Researcher: The binder covers a patch of greasy helix side chains, flanked by loops and a charged strand edge. The target is a PqqD family protein from Actinomycetes: MRVRRAPVLDEVVRGEEAVVLVQGQILRVSALAHSVRELTADWTDLGDLAVALAARHGEPEGDPVELLRAVVADLEAAGLVETESPSQP

The starting nanobody, numbered sequentially rather than by an antibody scheme, is: QVQLQESGGGLVQAGGSLRLSCAASGGTSRIIVMGWFRQAPGKEREFVAASNRWNGRTYYADSVRGRFTISRDNAKNTVYLEMNSLKPEDTAVYYCAAGTAFGTDVYDPDEYLFWGQGTQVTVSS

Folding the sequences together gives this model.
Amino acid sequence: MRVRRAPVLDEVVRGEEAVVLVQGQILRVSALAHSVRELTADWTDLGDLAVALAARHGEPEGDPVELLRAVVADLEAAGLVETESPSQP
Amino acid sequence: QVQLQESGGGLVQAGGSLRLSCAASGGTSRIIVMGWFRQAPGKEREFVAASNRWNGRTYYADSVRGRFTISRDNAKNTVYLEMNSLKPEDTAVYYCAAGTAFGTDVYDPDEYLFWGQGTQVTVSS
Repeated sequence: MRVRRAPVLDEVVRGEEAVVLVQGQILRVSALAHSVRELTADWTDLGDLAVALAARHGEPEGDPVELLRAVVADLEAAGLVETESPSQP
Repeated sequence: QVQLQESGGGLVQAGGSLRLSCAASGGTSRIIVMGWFRQAPGKEREFVAASNRWNGRTYYADSVRGRFTISRDNAKNTVYLEMNSLKPEDTAVYYCAAGTAFGTDVYDPDEYLFWGQGTQVTVSS
């Protein structure tokens, strides 16, 4: 799976966090979610993204790829990132 | 759907101890922060403690620091609040709350997406 940040109408960055205007909504994103967008200007492998996030934010307890997949799914549903994965017919 | 279930509330005398539990189920990989808030009658809901699973940090309100301890069992998706040296002013309904990648301020209840139903803690003098 690869992840790329989606275009948004507006974004205001405050420290490590952001407020984003997307799909007619104002969303506050955590430092973690903001980092996901910063690190995915281009298509980025999920595993590589997990490593880069751990370097910035420390290693999570549990499976970092599983946690990141859930974060990415939430961000994708909100229109903040796009995902690309090989699909099986 | 994330669901939170609190337990452990009750009546205790001043100086006593209680341990609250909050078990999370359904989509728990989405949970980045788990915390406790409390609300006394006629007051706004106030922050008590929180635990962030990604950075490992714990957070406490000044009024409970040194008396309350938050801990986490990630295998059980459960957070605990150990409350010691309880005072009558700790009397409140205690709510478990969970946040995702949205929201940024662990102290602000509006940043938490999922809430339990609350458990009453009553501290008698």

Modeller: All structures and outcomes here are computed, with no measured affinities behind them.

Researcher: The first trial is p.Ile32Gly, in CDR1, where the binder's isoleucine grazes target Leu32 and Val71.

Modeller: Predicted binding is weaker, and no reliable complex emerges. Glycine may leave a gap or loosen the loop. The starting design remains the running best.

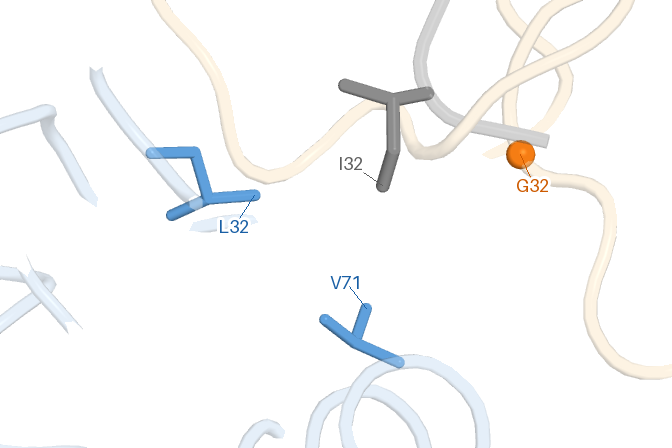
The p.Ile32Gly mutation beside Leu32 and Val71, with the old side chain gray, the new one orange and target residues blue. Here and below, any dashes link polar atoms that lie close in one sampled model; the text follows the consensus of the predictions, so the two can differ.

Researcher: What about p.Ser29Asp/p.Asn55Asp/p.Phe102Tyr? Ser29 brushes target Leu67 and Ala70, and CDR2's Asn55 brushes target His57. In CDR3, Phe102 lies against target Val29, Asp74, Leu75, Ala78 and Leu80.

Modeller: The predicted effect is negative, so all are dropped. The binder's placement is uncertain. Added charges and a hydroxyl may suit these largely nonpolar surroundings poorly, but none is tested alone.

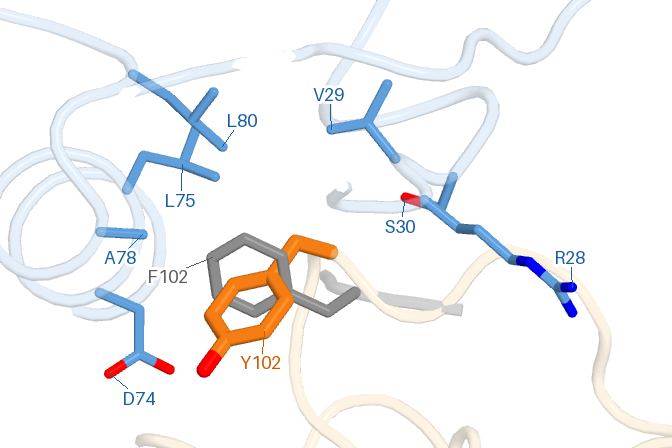
The p.Phe102Tyr mutation near target Val29, Asp74, Leu75, Ala78 and Leu80.

Researcher: And p.Ala101Val/p.Glu111Asp, both in CDR3? Ala101 hydrogen-bonds through its backbone to target Ser30, while Glu111 rests against target Arg28 in a salt bridge.

Modeller: Predicted binding is far stronger, making this the running best. Val101 keeps those bonds and reaches target Leu32, Ala33, Val71 and Leu75. Asp111 retains the bridge, though binder Gly103 loses its backbone bonds to target Arg28 and Ser30. Filling a hydrophobic hollow is a plausible reason, but the mutations share the credit.

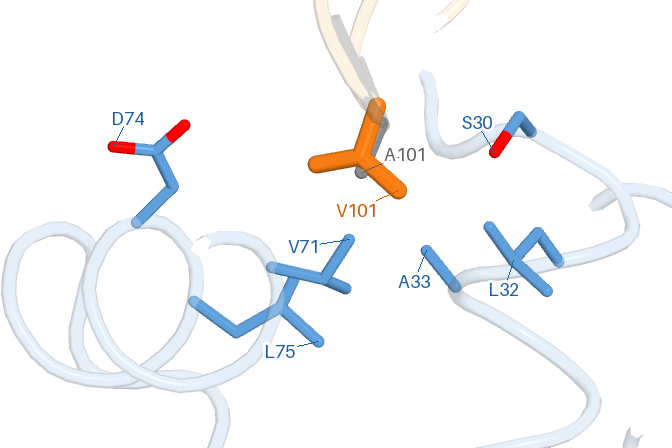
The p.Ala101Val mutation among target Ser30, Leu32, Ala33, Val71 and Leu75.

Researcher: What does p.Gly103Leu do? The glycine now only skims target Ser30.

Modeller: It has a positive predicted effect and is carried forward. Leucine also only skims that serine, while binder Val101 loses its backbone-to-backbone bond there and binder Phe102 leaves target Val29. The contacts don't explain the gain; perhaps replacing glycine steadies the loop.

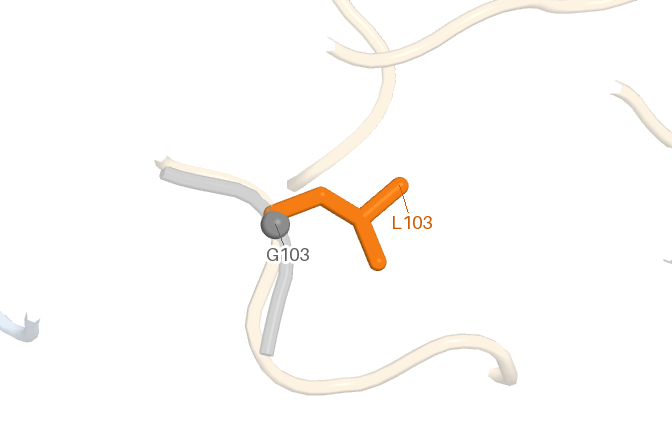
The p.Gly103Leu mutation, with no target residue close enough to draw.

Researcher: Take p.Ser29Tyr/p.Arg53Phe/p.Phe102Leu. Ser29 lightly meets target Glu66, Leu67 and Ala70. CDR2's Arg53 bonds to the backbone of target Glu61 and leans on target Leu67. Phe102 covers target Asp74, Leu75, Ala78 and Leu80.

Modeller: The running best stays, as predicted binding weakens. Tyr29 settles against target Glu66 and Leu67, and binder Thr100 against target Asp74. However, Phe53 loses both of arginine's interactions, and Leu102 keeps only target Ala78. Either loss could matter.

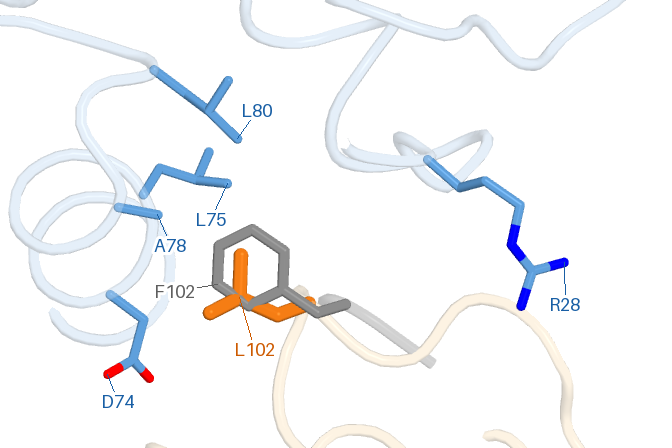
The p.Phe102Leu mutation near target Asp74, Leu75, Ala78 and Leu80.

Researcher: How does p.Val101Ile/p.Thr104Asp fare? Val101 fills its hollow and bonds to target Ser30. CDR3's Thr104 lies along target Arg28, Val29 and Ser30, hydrogen-bonding to the arginine.

Modeller: The predicted effect is strongly negative, and neither is kept. Ile101 makes the same contacts as valine. Asp104 bridges to target Arg28 but sits near the like charge of target Glu17, and binder Arg53 loses its backbone bond to the target. Repulsion may contribute, though crowding by isoleucine isn't excluded.

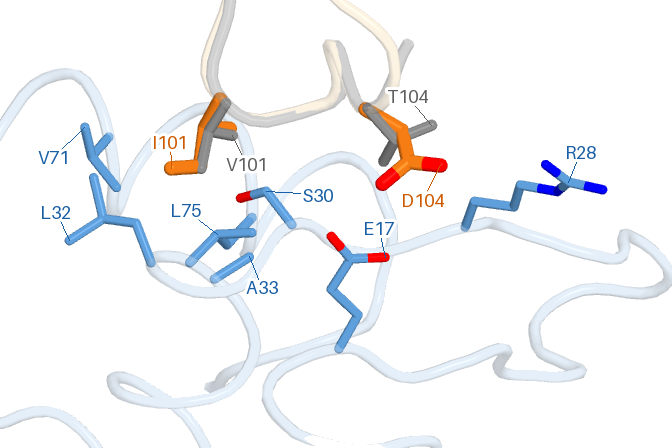
The p.Val101Ile/p.Thr104Asp mutations with target Glu17, Arg28, Leu32 and Val71.

Researcher: Consider p.Arg30Asn/p.Ile32Phe/p.Trp54Phe. CDR1's Arg30 forms a salt bridge with target Asp74, and Ile32 grazes target Leu32 and Val71. CDR2's Trp54 nestles among target Leu32, Leu53, Pro60 and Leu67.

Modeller: Predicted binding is much weaker, so the set is discarded. No trustworthy arrangement appears. The lost charge, extra bulk at binder position 32 and smaller ring at 54 are all possible causes.

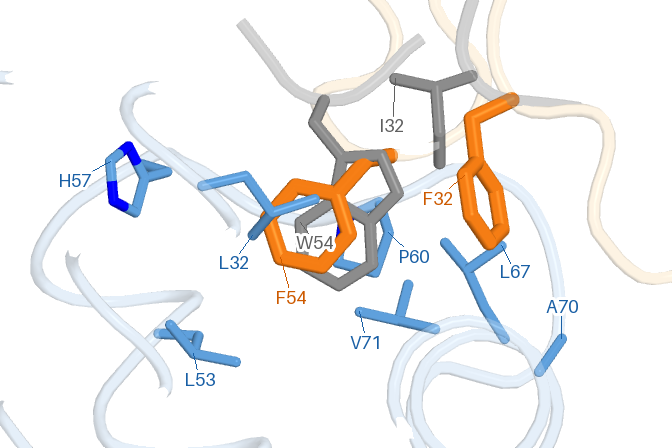
The p.Ile32Phe/p.Trp54Phe mutations near target Leu32, Leu53, Pro60, Leu67 and Val71.

Researcher: What of p.Arg30Asn/p.Thr100Asp/p.Asp111Phe? Arg30 pairs with target Asp74, which CDR3's Thr100 just brushes, and Asp111 pairs with target Arg28.

Modeller: This has a large negative predicted effect and is dropped. The modelled complex is unreliable, but removing both salt bridges while putting an acid near target Asp74 probably spoils the charge match.

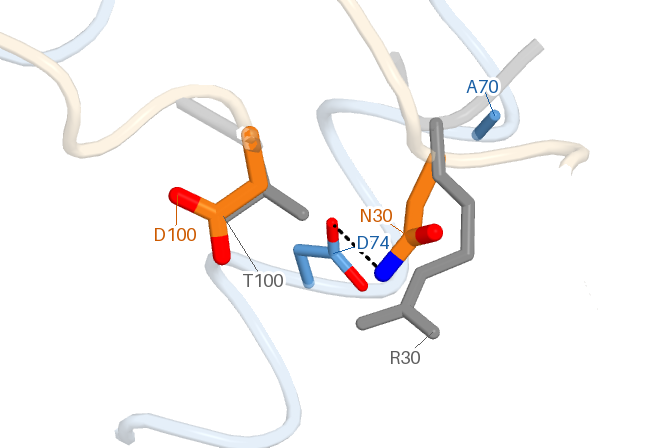
The p.Arg30Asn/p.Thr100Asp mutations near target Ala70 and Asp74.

Researcher: And p.Leu103Tyr, where the leucine has only glancing contact with target Ser30?

Modeller: Leucine stays, because predicted binding becomes far weaker. Tyrosine skims target Val29 and Ser30. Binder Val101 regains its backbone-to-backbone bond with that serine, while binder Thr104 stops resting on it. Such small shifts hardly explain the drop; the ring may fit the loop poorly.

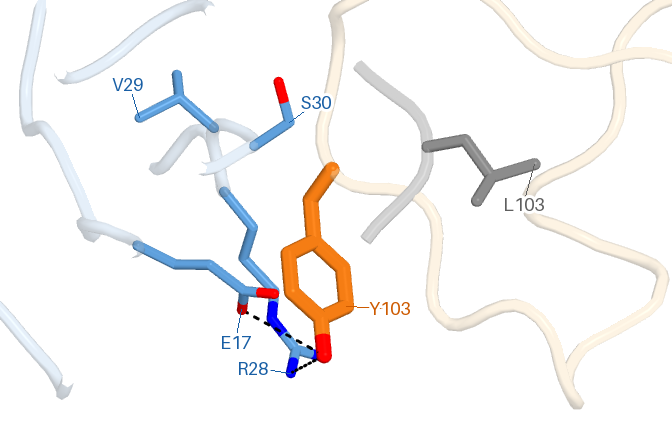
The p.Leu103Tyr mutation near target Glu17, Arg28, Val29 and Ser30.

Researcher: Next is p.Ile32Arg/p.Thr100Ser/p.Leu103Phe. All make light contacts: Ile32 with target Leu32 and Val71, Thr100 with target Asp74, and Leu103 with target Ser30.

Modeller: The predicted effect is sharply negative, and nothing carries forward. The binder finds no dependable position. A charge beside hydrophobic residues could be costly, as could another ring at binder position 103.

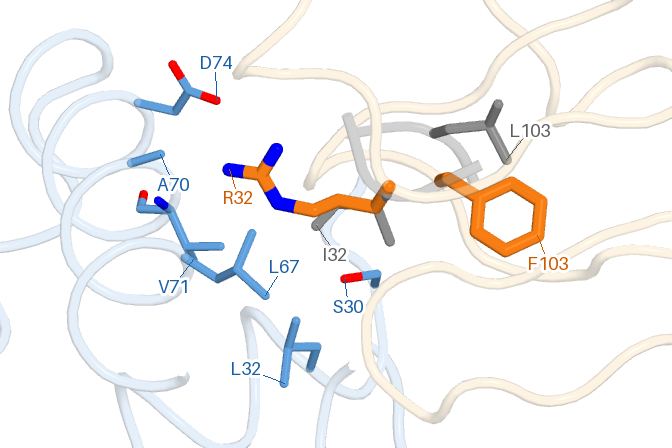
The p.Ile32Arg/p.Leu103Phe mutations with target Ser30, Leu32, Leu67 and Val71.

Researcher: What happens with p.Arg53Pro/p.Asp111Leu? Arg53 holds the backbone of target Glu61 and touches target Leu67; Asp111 bridges to target Arg28.

Modeller: Much weaker binding is predicted, leaving the running best unchanged. There is no credible complex to inspect. Neither replacement can make the old polar interaction, and proline may also distort CDR2.

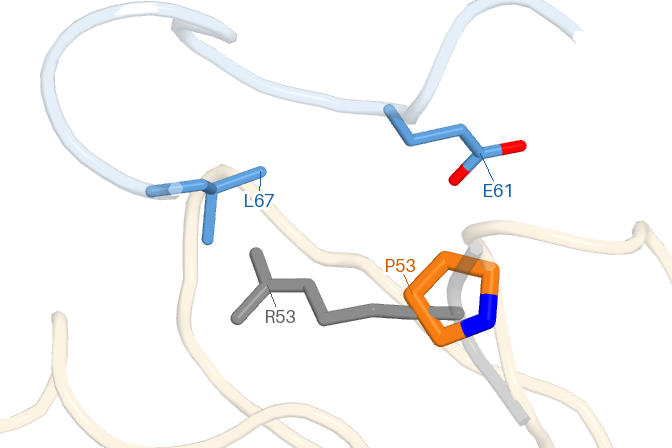
The p.Arg53Pro mutation beside target Glu61 and Leu67.

Researcher: How about p.Thr104Val? The threonine hydrogen-bonds to target Arg28 and lies along target Arg28, Val29 and Ser30.

Modeller: Predicted binding is about the same, so threonine stays. Similarly shaped valine touches the same residues without the hydrogen bond, suggesting that fit matters more here than the hydroxyl.

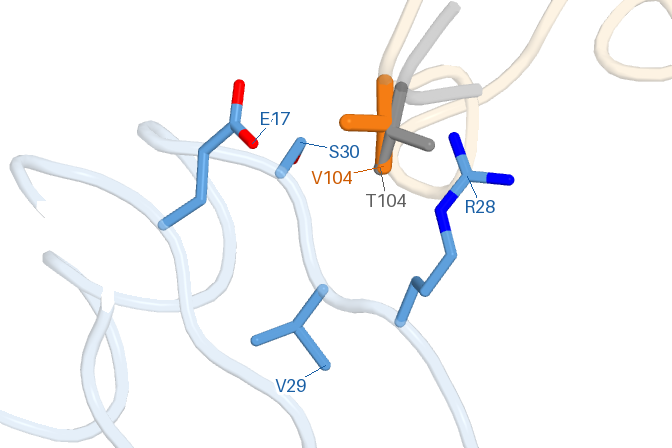
The p.Thr104Val mutation beside target Glu17, Arg28, Val29 and Ser30.

Researcher: And p.Ile32Val, with the isoleucine still grazing target Leu32 and Val71?

Modeller: The predicted effect is positive, giving a new running best. Valine sits snugly against target Leu32, and binder Trp54 trades target Leu53 for Val71. A slightly smaller side chain may let the tryptophan settle while preserving support that glycine cannot give.

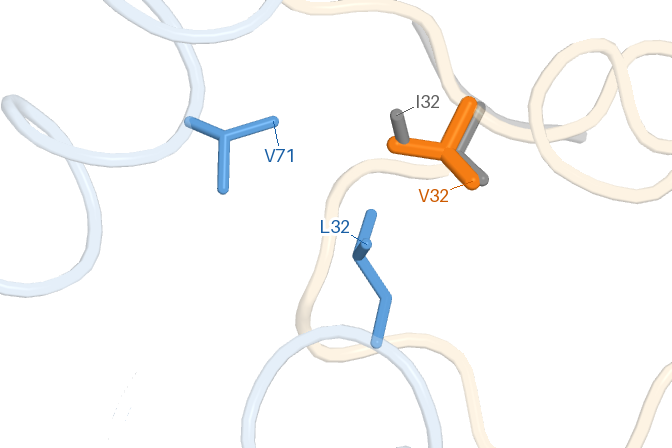
The p.Ile32Val mutation beside target Leu32 and Val71.

Researcher: Take p.Val32Ile/p.Leu103Val/p.Thr104Gly. Val32 rests on target Leu32, Leu103 skims target Ser30, and Thr104 lines target Arg28 through Ser30, bonding to the arginine.

Modeller: Predicted binding is far weaker, and the set is dropped. Ile32 contacts target Leu32 and Val71, while binder Trp54 shifts from target Val71 toward Leu53, His57 and Gly58. Val103 stays peripheral, Gly104 hardly reaches the strand, and binder Arg53 loses its hydrogen bond. Undoing the previous gain and stripping the side chain at 104 probably both contribute.

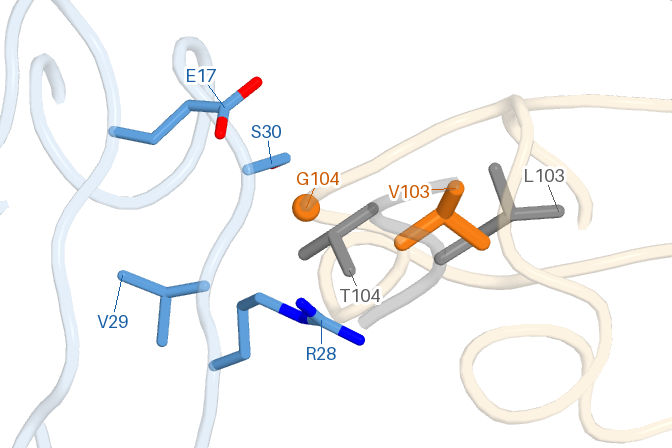
The p.Leu103Val/p.Thr104Gly mutations near target Glu17, Arg28, Val29 and Ser30.

Researcher: What about p.Trp54Val? The tryptophan now spans target Leu32, Pro60, Leu67, Leu68 and Val71.

Modeller: A large negative effect is predicted, so tryptophan stays. Valine reaches only target Leu32, and binder Ser29 loses its contact with target Leu67. This broad hydrophobic site apparently needs a large side chain.

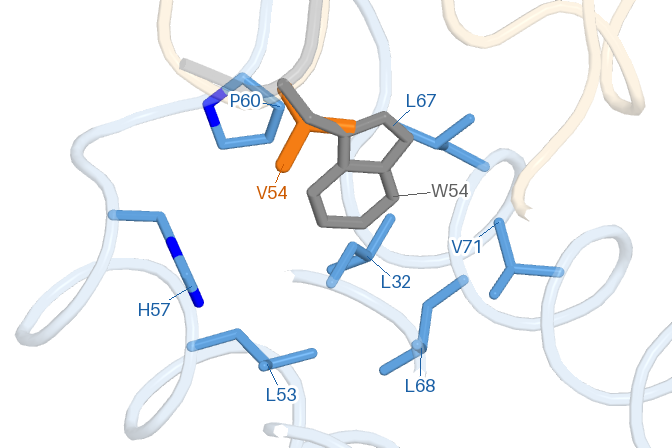
The p.Trp54Val mutation among target Leu32, Pro60, Leu67, Leu68 and Val71.

Researcher: And p.Ser29Pro/p.Phe102Leu/p.Thr104Val? Ser29 now bonds to target Glu66 and touches target Leu67. Phe102 covers target Asp74, Leu75, Ala78 and Leu80, and Thr104 still bonds to target Arg28 along the strand.

Modeller: Predicted binding is stronger, and all are kept. Pro29 lies against target Glu66 and Leu67, Leu102 against target Ala78, and Val104 against target Arg28 and Ser30. Binder Thr100 closes on target Asp74, while binder Asp111 loses its salt bridge. Proline may stiffen CDR1, but this combination doesn't isolate it.

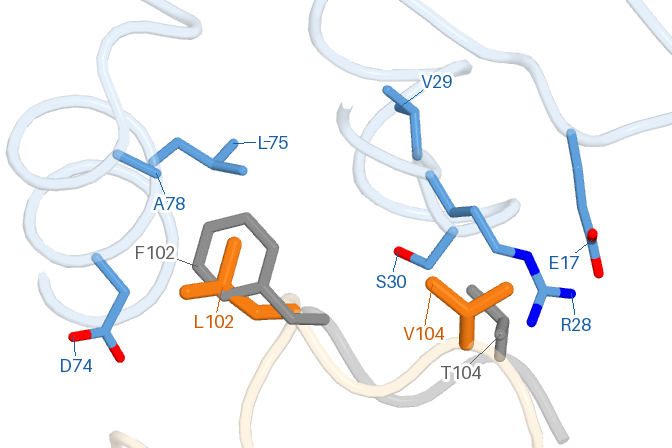
The p.Phe102Leu/p.Thr104Val mutations with target Arg28, Ser30, Leu75 and Ala78.

Researcher: Which design is best overall?

Modeller: That one, with a confidently modelled interface and far stronger predicted binding than the start. It carries p.Ser29Pro/p.Ile32Val/p.Ala101Val/p.Phe102Leu/p.Gly103Leu/p.Thr104Val/p.Glu111Asp: QVQLQESGGGLVQAGGSLRLSCAASGGTPRIVVMGWFRQAPGKEREFVAASNRWNGRTYYADSVRGRFTISRDNAKNTVYLEMNSLKPEDTAVYYCAAGTVLLVDVYDPDDYLFWGQGTQVTVSS

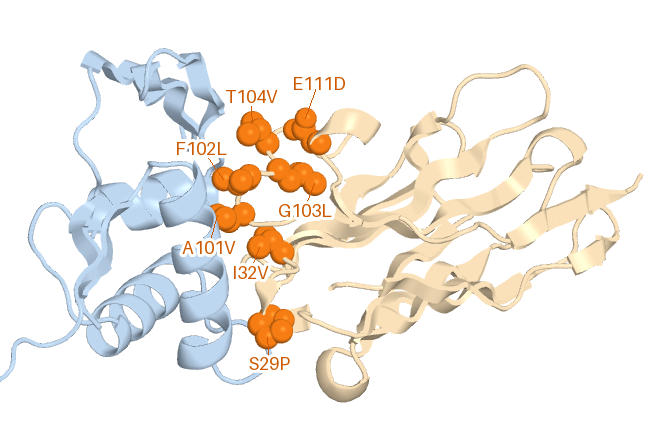
The final complex, target pale blue and binder pale orange, with side chains changed from the start as orange spheres.

Researcher: So what does this target want?

Modeller: The predictions favor well-sized hydrophobic side chains around target Leu32, Leu67 and Val71: the binder's large Trp54, with compact valines at 32 and 101. Around them, the best design keeps binder Arg30 paired with target Asp74, Arg53 and framework Asn74 bonded to target Glu61, and Val101's backbone bonded to target Ser30.

On the binder, they favor leucine at 103 and accept threonine or valine at 104. Pro29 and Leu102 are supported only in combination, and the salt bridge from 111 appears dispensable in that setting. They argue against glycine at 32, a small residue at 54 and tyrosine at 103. Less certainly, since those mutations came in groups, they discourage replacing Arg30 or Arg53, putting bulk or charge at 32, and placing acids near target Glu17 or Asp74.